# Varying an antibody Fv against a ComEA protein

The target is the competence protein ComEA helix-hairpin-helix repeat protein from Alteromonadaceae.

Target sequence: MKKLKYLILSAALVSGCAFMPAQAAETAPKEVMTQAFEAKLDINKASAEELTALPGVGMKKAAEIVKFRELNGNFKSVDELVNVKGIGVKMVAKISGLVKV

Starting Fv, with heavy (HC) and light (LC) chains each numbered sequentially: VH: EVQLVQSGAEVKKPGSSVKVSCKASGGSISDVAISWVRQAPGQGLEWMGAIIPVLGTINYAQKFQGRVTITADESTSTAYMELSSLRSEDTAVYYCARHNDTGGALEYWGQGTLVTVSS VL: NFMLTQPHSVSESPGKTVTISCTRSSGSIGVFYVQWYQQRPGSAPTTVIYEDSKRPSGVPDRFSGSIDSSSNSASLTISGLKTEDEADYYCQSLEGFMFAVIFGGGTKLTVL

Backbone model:
């Protein structure tokens, strides 16, 4: 079970039952958004497919991110994304709050 | 149309400092990279450093680390390069240049500022 | 520390084709885009090729750029040489961090 997707991270231990009360069924999208918002995408570990979740990052740009880190080693900062083919300053500014190293 | 206009030529003594300005017209400098490049007489192009104001980052070429300071004033769309402890080898034309959005190309160049360091 | 090595000079006759090489000493040439600049005396450089092989508007299609991964090099090819092509030419690429720009040493093209 993935920690983030277990949502789980909202691991409210409710006595005797799984933590997903009736209100969570209606608010699951909100809790998921909160968890996703706090769980920045690791650009050194994410697959090309996972990287396409970033706004403005399609499969071509995602593949260039993976290619860059395979050939040059891991990113040392999020700002290094500006060196990836097809990724410029405006895009890095847009996604910098969504990613980590 | 983006234009980069640099401050005028300067004559400096060894050991002093120079500060060159680069004013962008026709666009903001906040979300672009601005590089400084110099060219000594009869020599090639030499990168000195760059600033990316929206990211709050500055990168200096190792050769100039400790002597160069690059800043930007977003409200006036002006970048600055200051080179300290000048020596005769620093005599050059100093260019500012604006990168294109994605490829690291120096798309727009200032007219150049001649800095002469004479003893 | 990497270098981009260019020949000091090349020459060729009008109407012929010249190729200027740009060899990267370490790291893969294919990871970063390569640009080519033309500089006439007394002028700022201007872009003739960007992103390996693209031409800015106004640059004639007799200018072309290419990458050769096996020799770890880029090339600028100018066909149908004209006397107006006589200039200095610089290749440019990036090094790993934040628009760390590296230029080749430059090539003086003479059109005889």
């Amino acid at each position: 079970m993935k920690k983030l997707k277990y949502l789980i991270l909202s691991a409210a231990l409710v006595s005797g039952c799984a933590f997903m009360p009736a209100q969570a069924a209606e608010t699951a999208p909100k809790e998921v958004m909160t968890q996703a918002f706090e769980a920045k995408l690791d650009i050194n570990k994410a697959s090309a497919e996972e990287l396409t979740a970033l706004p403005g990052v399609g499969m071509k740009k995602a593949a260039e991110i993976v290619k860059f880190r395979e050939l040059n080693g891991n990113f040392k900062s999020v700002d290094e994304l500006v060196n990836v083919k097809g990724i410029g300053v405006k895009m890095v500014a847009k996604i910098s709050g969504l990613v980590k190293v | 149309e983006v234009q980069l206009v640099q401050s005028g030529a300067e004559v400096k003594k060894p050991g002093s400092s120079v500060k060159v300005s680069c004013k962008a017209s026709g666009g903001s400098i906040s979300d672009v990279a601005i590089s400084w490049v110099r060219q000594a007489p009869g020599q090639g192009l030499e990168w000195m450093g760059a600033i990316i104001p929206v990211l709050g980052t500055i990168n200096y070429a190792q050769k100039f680390q400790g002597r160069v300071t690059i800043t930007a004033d977003e409200s006036t769309s002006t970048a600055y390069m200051e080179l300290s402890s000048l020596r005769s080898e620093d005599t050059a034309v100093y260019y500012c240049a604006r990168h294109n959005d994605t490829g690291g190309a120096l798309e727009y160049w200032g007219q150049g500022t001649l800095v002469t360091v004479s003893s | 520390n990497f270098m981009l090595t260019q020949p000091h000079s090349v020459s060729e006759s009008p109407g012929k084709t010249v190729t200027i090489s740009c060899t990267r000493s370490s790291g893969s040439i294919g990871v970063f885009y390569v640009q080519w600049y033309q500089q006439r005396p007394g002028s700022a450089p201007t872009t003739v090729i960007y992103e390996d092989s693209k031409r800015p508007s106004g640059v004639p299609d007799r200018f072309s750029g290419s990458i050769d991964s096996s020799s770890n090099s880029a090339s600028l090819t100018i066909s149908g040489l004209k006397t107006e092509d006589e200039a200095d030419y610089y290749c440019q690429s990036l090094e790993g961090f934040m628009f760390a720009v590296i230029f080749g040493g430059g090539t003086k093209l003479t059109v005889l």

Nothing here is measured in a laboratory: every structure and every effect is a computational prediction.

## CDR-L3 at target V82 and N83

The first design changes F to L at LC position 99. The prediction places it above the starting sequence. LC F99 rests against target V82 and V89, and its backbone hydrogen-bonds to target N83. Leucine gives up only the V89 contact, while neighbouring LC M98 gains one with target E80. The contacts do not clearly explain the improvement. This design becomes the parent sequence, the best so far and the base for further substitutions.

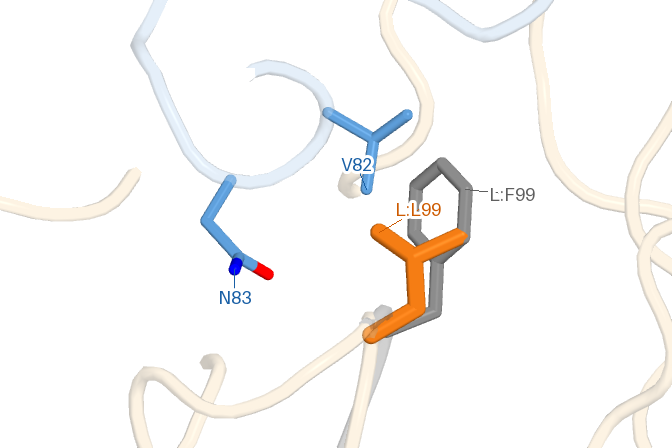
F to L at LC position 99 beside target V82 and N83, with the old binder laid onto the new pose (old side chain gray, new one orange, target residues blue). In every panel, a dashed line is a polar contact in that particular model; only those that persist from model to model count as bonds in the text.

With F to N at LC position 97, the modelled interaction is reinforced. The phenylalanine only grazes target E80 and N83, whereas the asparagine makes a backbone hydrogen bond to N83. LC F32 and LC L94 also settle against N83 and HC I52 reaches target V82, though LC M98 loses target E80. Because the new bond uses the backbone, the benefit may come from shedding a bulky, little-used ring. LC N97 joins the parent sequence.

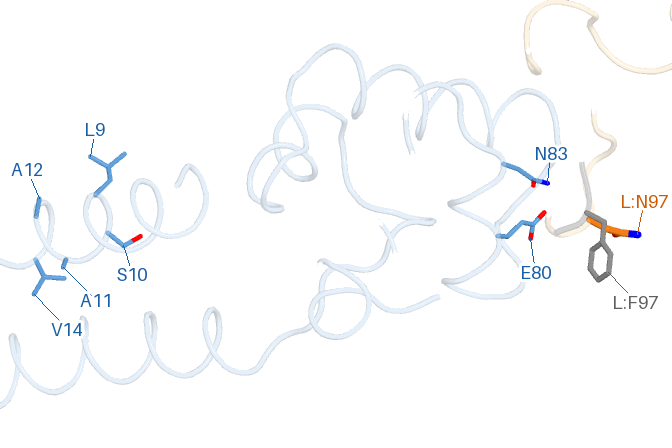
F to N at LC position 97, with target residues including E80 and N83.

## CDR-H2 at target D79

Carrying T to P at HC position 57, the binder is predicted to bind far worse than the parent sequence. The threonine lies against target D79, but the proline design has no reliable placement on the target. Proline restricts the backbone and lacks both an amide hydrogen and threonine's hydroxyl, so it may distort this end of CDR-H2 or remove a useful polar group. HC T57 stays.

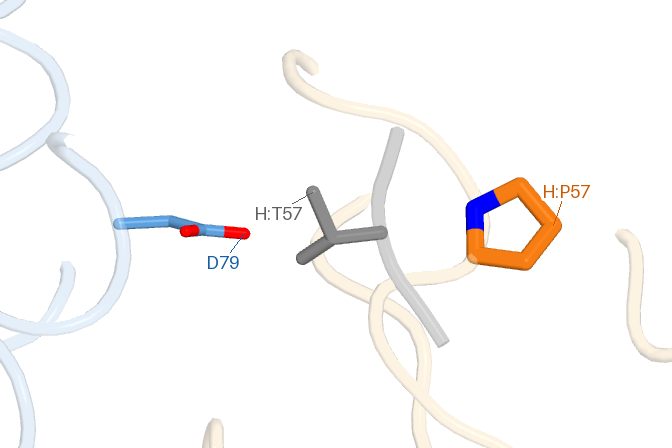
T to P at HC position 57, shown with target D79.

## CDR-L1 and CDR-L3 along target F68 to K85

In the design combining Y to D at LC position 33 and G to L at LC position 96, the computed interaction is greatly weakened. In the parent sequence, LC Y33 leans on target K85 and the LC G96 backbone bonds to target N83. The new pose is too uncertain to read, and this pair alone cannot show which substitution is responsible. Neither is kept.

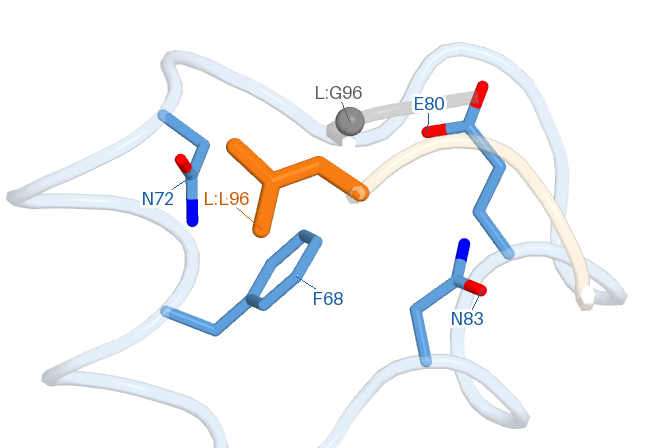
G to L at LC position 96, with target F68, N72, E80 and N83.

With N to G at LC position 97 and M to P at LC position 98, the binder is expected to hold the target more tightly. Glycine keeps the backbone bond to target N83, and proline takes over methionine's contact with target D79. HC T57 gains a hydrogen bond to D79, while HC I52 leaves target V82 and LC G96 loses its bond to N83. A flexible glycine beside a rigid proline may favor a turn that fits this surface, although neither can be credited separately. Both enter the parent sequence.

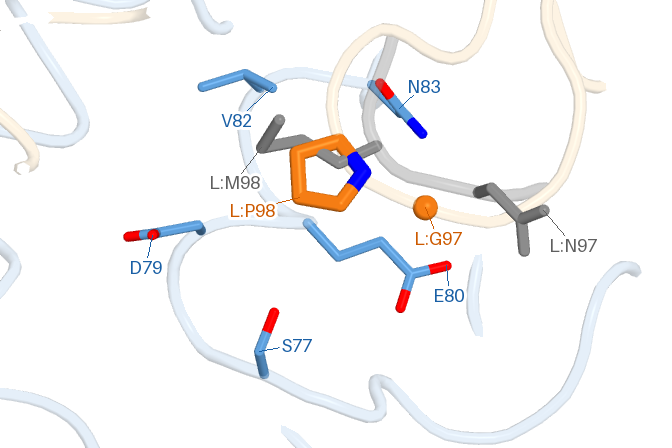
N to G at LC position 97 and M to P at LC position 98, with target S77, D79, E80, V82 and N83.

The next substitution is F to Y at LC position 32, and its predicted standing matches that of the parent sequence. Both rings touch target F68 and N83. Tyrosine hydrogen-bonds to target N72 where phenylalanine simply rests against it, but LC V31 loses its own N72 contact. The gain and loss may cancel, and LC F32 remains.

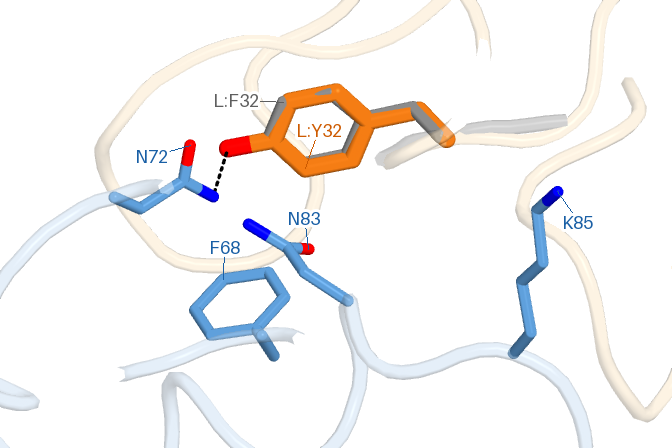
F to Y at LC position 32, with target F68, N72, N83 and K85.

Modelling Y to D at LC position 33 together with G to T at LC position 97 places the design far below the parent sequence. The original residues supply packing against target K85 and a backbone bond to target N83, respectively, and no trustworthy pose emerges for their replacements. Both designs containing LC D33 fare this way, which suggests that a short acid cannot replace the ring, even beside a lysine. That substitution is never tested alone, however. The pair is dropped.

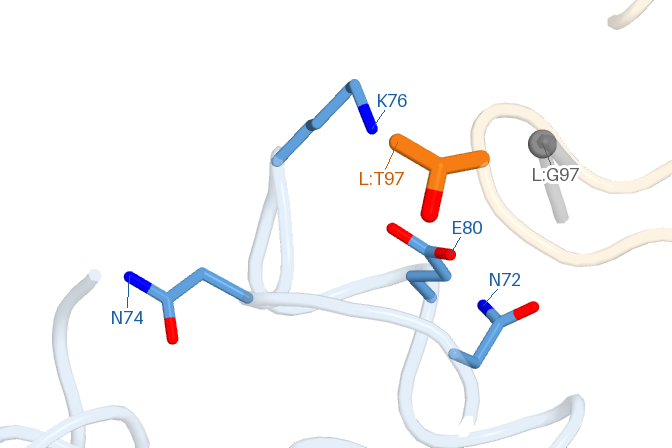
G to T at LC position 97, laid onto the earlier design's pose, with target N72, N74, K76 and E80.

With G to L at LC position 96 on its own, the predicted interaction is undermined. This glycine now has no steady target contact. Leucine reaches target F68 and N72, and LC G97 gains a backbone bond to target E80, but LC V31 loses N72. Added contacts need not improve a design: leucine may crowd CDR-L1 or resist a backbone shape that glycine adopts easily. LC G96 is retained.

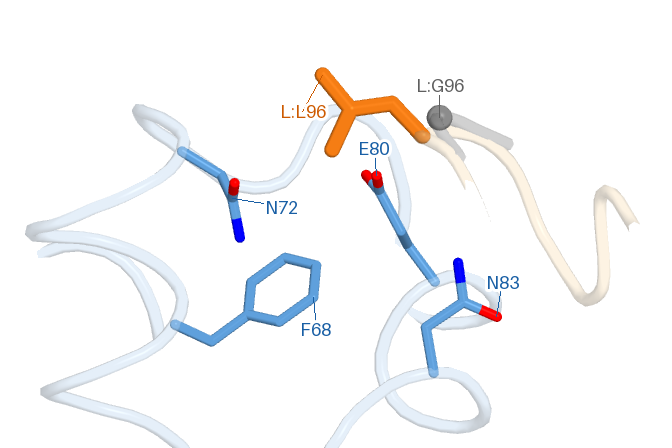
G to L at LC position 96 as a single substitution, with target F68, N72, E80 and N83.

Carrying G to Y at LC position 97 and P to I at LC position 98, the binder is computed to bind worse than the parent sequence. The backbone bond to target N83 and the contact with target D79 survive, and both new side chains also touch target E80. Extra bulk against an acidic residue is probably poor compensation for the shape of the glycine-proline pair, which stays.

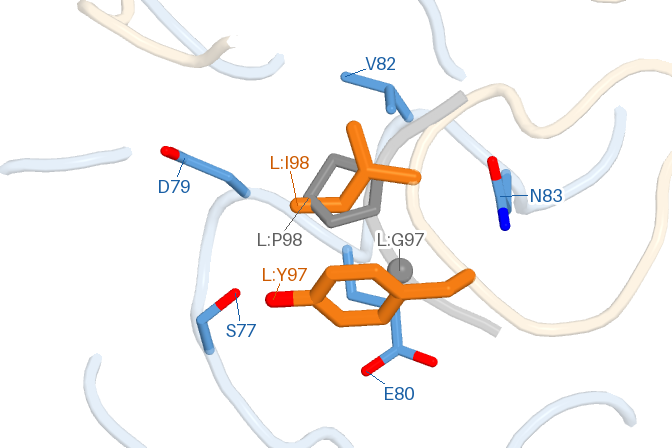
G to Y at LC position 97 and P to I at LC position 98, with target S77, D79, E80, V82 and N83.

In the design with L to F at LC position 99, the modelled interaction is preserved. Phenylalanine keeps the contacts with target V82 and N83 and again reaches target V89. HC D31 gains a salt bridge to target K90, and HC D101 meets target G88 and bonds backbone to backbone with V89. Leucine's earlier advantage does not reappear, so it may depend on the neighbouring loop residues, which have since changed. The parent sequence keeps LC L99.

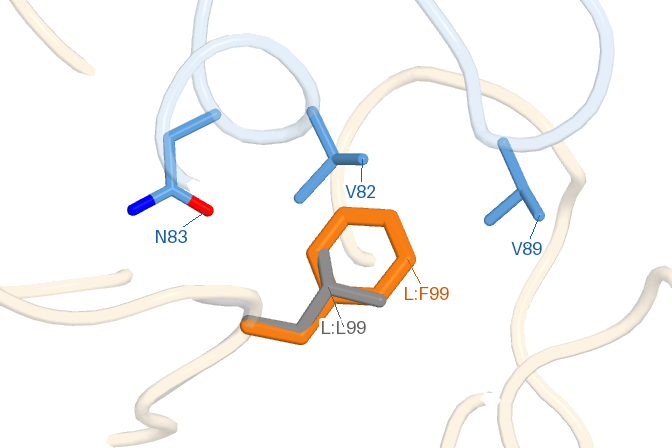
L to F at LC position 99, with target V82, N83 and V89.

With G to F at LC position 97, the binder is expected to hold the target far less tightly. The backbone bond to target N83 persists and LC P98 gains target E80, so the contacts do not explain the drop. This design does isolate position 97, where the loop plausibly needs a conformation that suits glycine much better than a large aromatic residue. LC G97 stays.

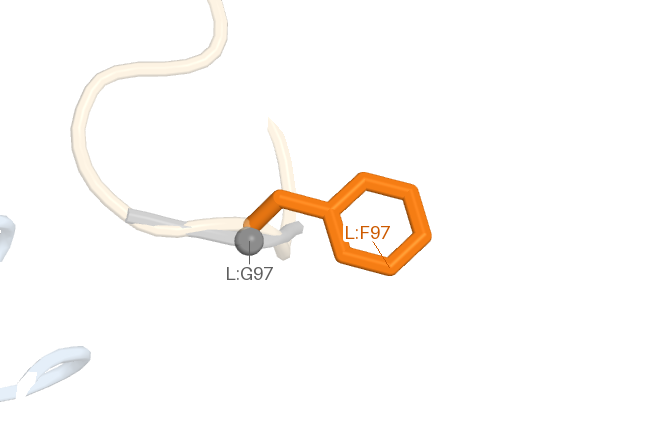
G to F at LC position 97, with no target residue close enough to be drawn.

## The HC loops and the CDR-L1 rings

For V to L at HC position 54, the predicted standing is level with the parent sequence. Valine touches only target A93. The longer leucine also reaches target V89 and K90, and HC D31 forms a salt bridge with K90. This helix face seems to have room for a larger aliphatic side chain without rewarding it, and HC V54 remains.

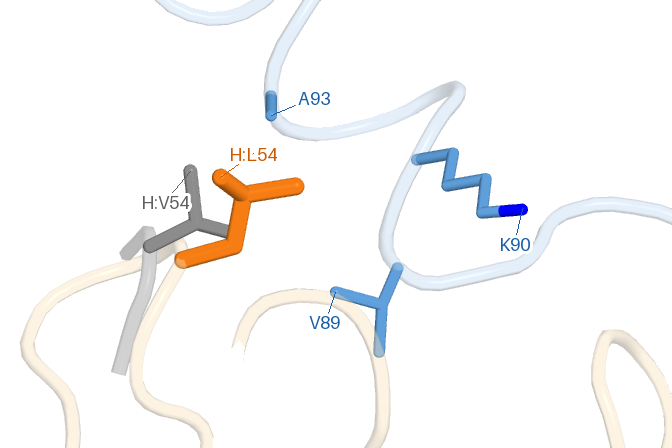
V to L at HC position 54, with target V89, K90 and A93.

Modelling D to L at HC position 101 with F to W at LC position 32 puts the design far below the parent sequence. Like aspartate, leucine only brushes target G88, V89 and K90, while tryptophan keeps phenylalanine's contacts with target F68, N72 and N83. LC V31 loses N72 and LC P98 gains target E80. These small shifts leave the loss unexplained. Removing a negative charge near K90 or enlarging the ring could each contribute, and neither substitution is kept.

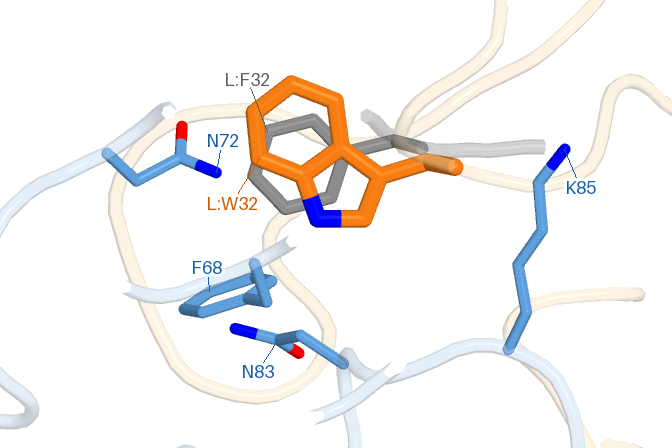
F to W at LC position 32, with target F68, N72, N83 and K85.

With T to K at HC position 102 and L to M at LC position 99, the computed interaction is essentially undisturbed. Lysine keeps threonine's contact with target G86 but brings its positive charge near target K61. Methionine engages target V82 and N83 as leucine does. Elsewhere, HC D31 gains a salt bridge to target K90, HC I52 touches V82, and HC D101 makes a backbone bond to target V89. These gains may offset the repulsion. The parent sequence is unchanged.

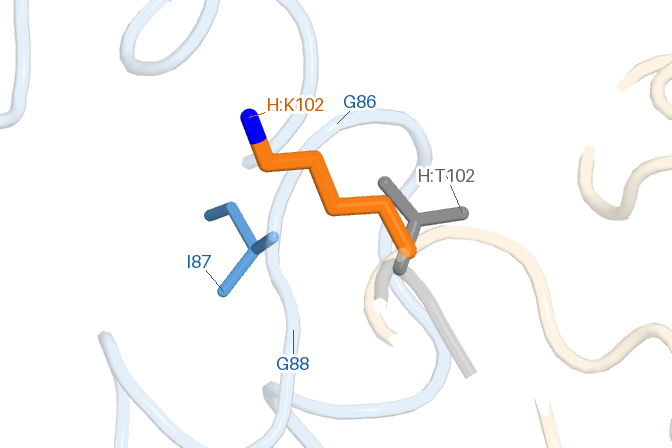
T to K at HC position 102, with target G86, I87 and G88.

Carrying L to R at HC position 55 and Y to F at LC position 33, the binder is predicted to bind much like the parent sequence. Arginine retains leucine's packing against target D79 and A93, trading target V92 for a salt bridge to D79 and a hydrogen bond to target S96. Phenylalanine lies against target K85 as tyrosine does, which suggests that the ring matters more than its hydroxyl. Neither is carried forward.

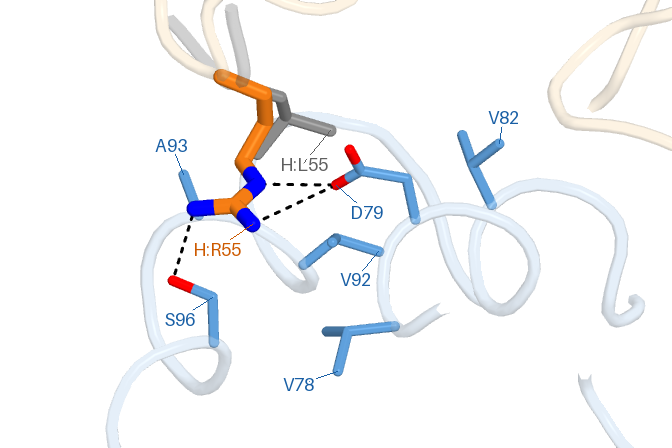
L to R at HC position 55, with target V78, D79, V82, V92, A93 and S96.

## The whole interface

The best design carries F to G at LC position 97, M to P at LC position 98 and F to L at LC position 99. It has a confidently modelled interface and is predicted to bind far better than the starting sequence.

Final sequence: VH: EVQLVQSGAEVKKPGSSVKVSCKASGGSISDVAISWVRQAPGQGLEWMGAIIPVLGTINYAQKFQGRVTITADESTSTAYMELSSLRSEDTAVYYCARHNDTGGALEYWGQGTLVTVSS VL: NFMLTQPHSVSESPGKTVTISCTRSSGSIGVFYVQWYQQRPGSAPTTVIYEDSKRPSGVPDRFSGSIDSSSNSASLTISGLKTEDEADYYCQSLEGGPLAVIFGGGTKLTVL

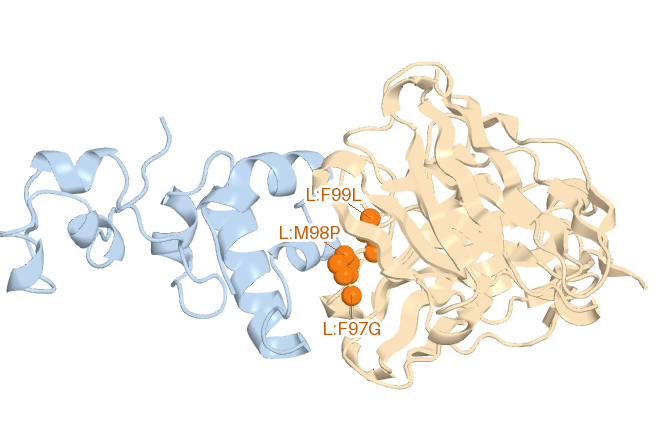
The final complex, with the target pale blue, the binder pale orange and the side chains that differ from the start as orange spheres.

The predictions favor a compact CDR-L3 that presents its backbone to target N83. LC E95, G97 and L99 all hydrogen-bond to that residue this way, while LC L94 and F32 pack against it. The preferred loop has glycines at LC positions 96 and 97, followed by a proline against target D79. At LC position 99, a hydrophobic side chain covers target V82, with leucine and phenylalanine comparable in this loop and methionine tolerated in a paired substitution.

In CDR-L1, the predictions favor phenylalanine or tyrosine at LC position 32, facing target F68 and N72 alongside LC V31. They also favor a ring at LC position 33 against target K85, whose charge is met by LC D52. HC I52, V54 and L55 cover target V89, V92 and A93, and HC T57 offers a hydrogen bond to target D79. Longer side chains at HC positions 54 and 55 appear tolerated but bring no predicted gain.

The clearest things to avoid are proline at HC position 57, phenylalanine at LC position 97 and, less severely, leucine at LC position 96. Aspartate at LC position 33, tryptophan at LC position 32 and leucine at HC position 101 are also suspect, though each is seen only alongside another substitution.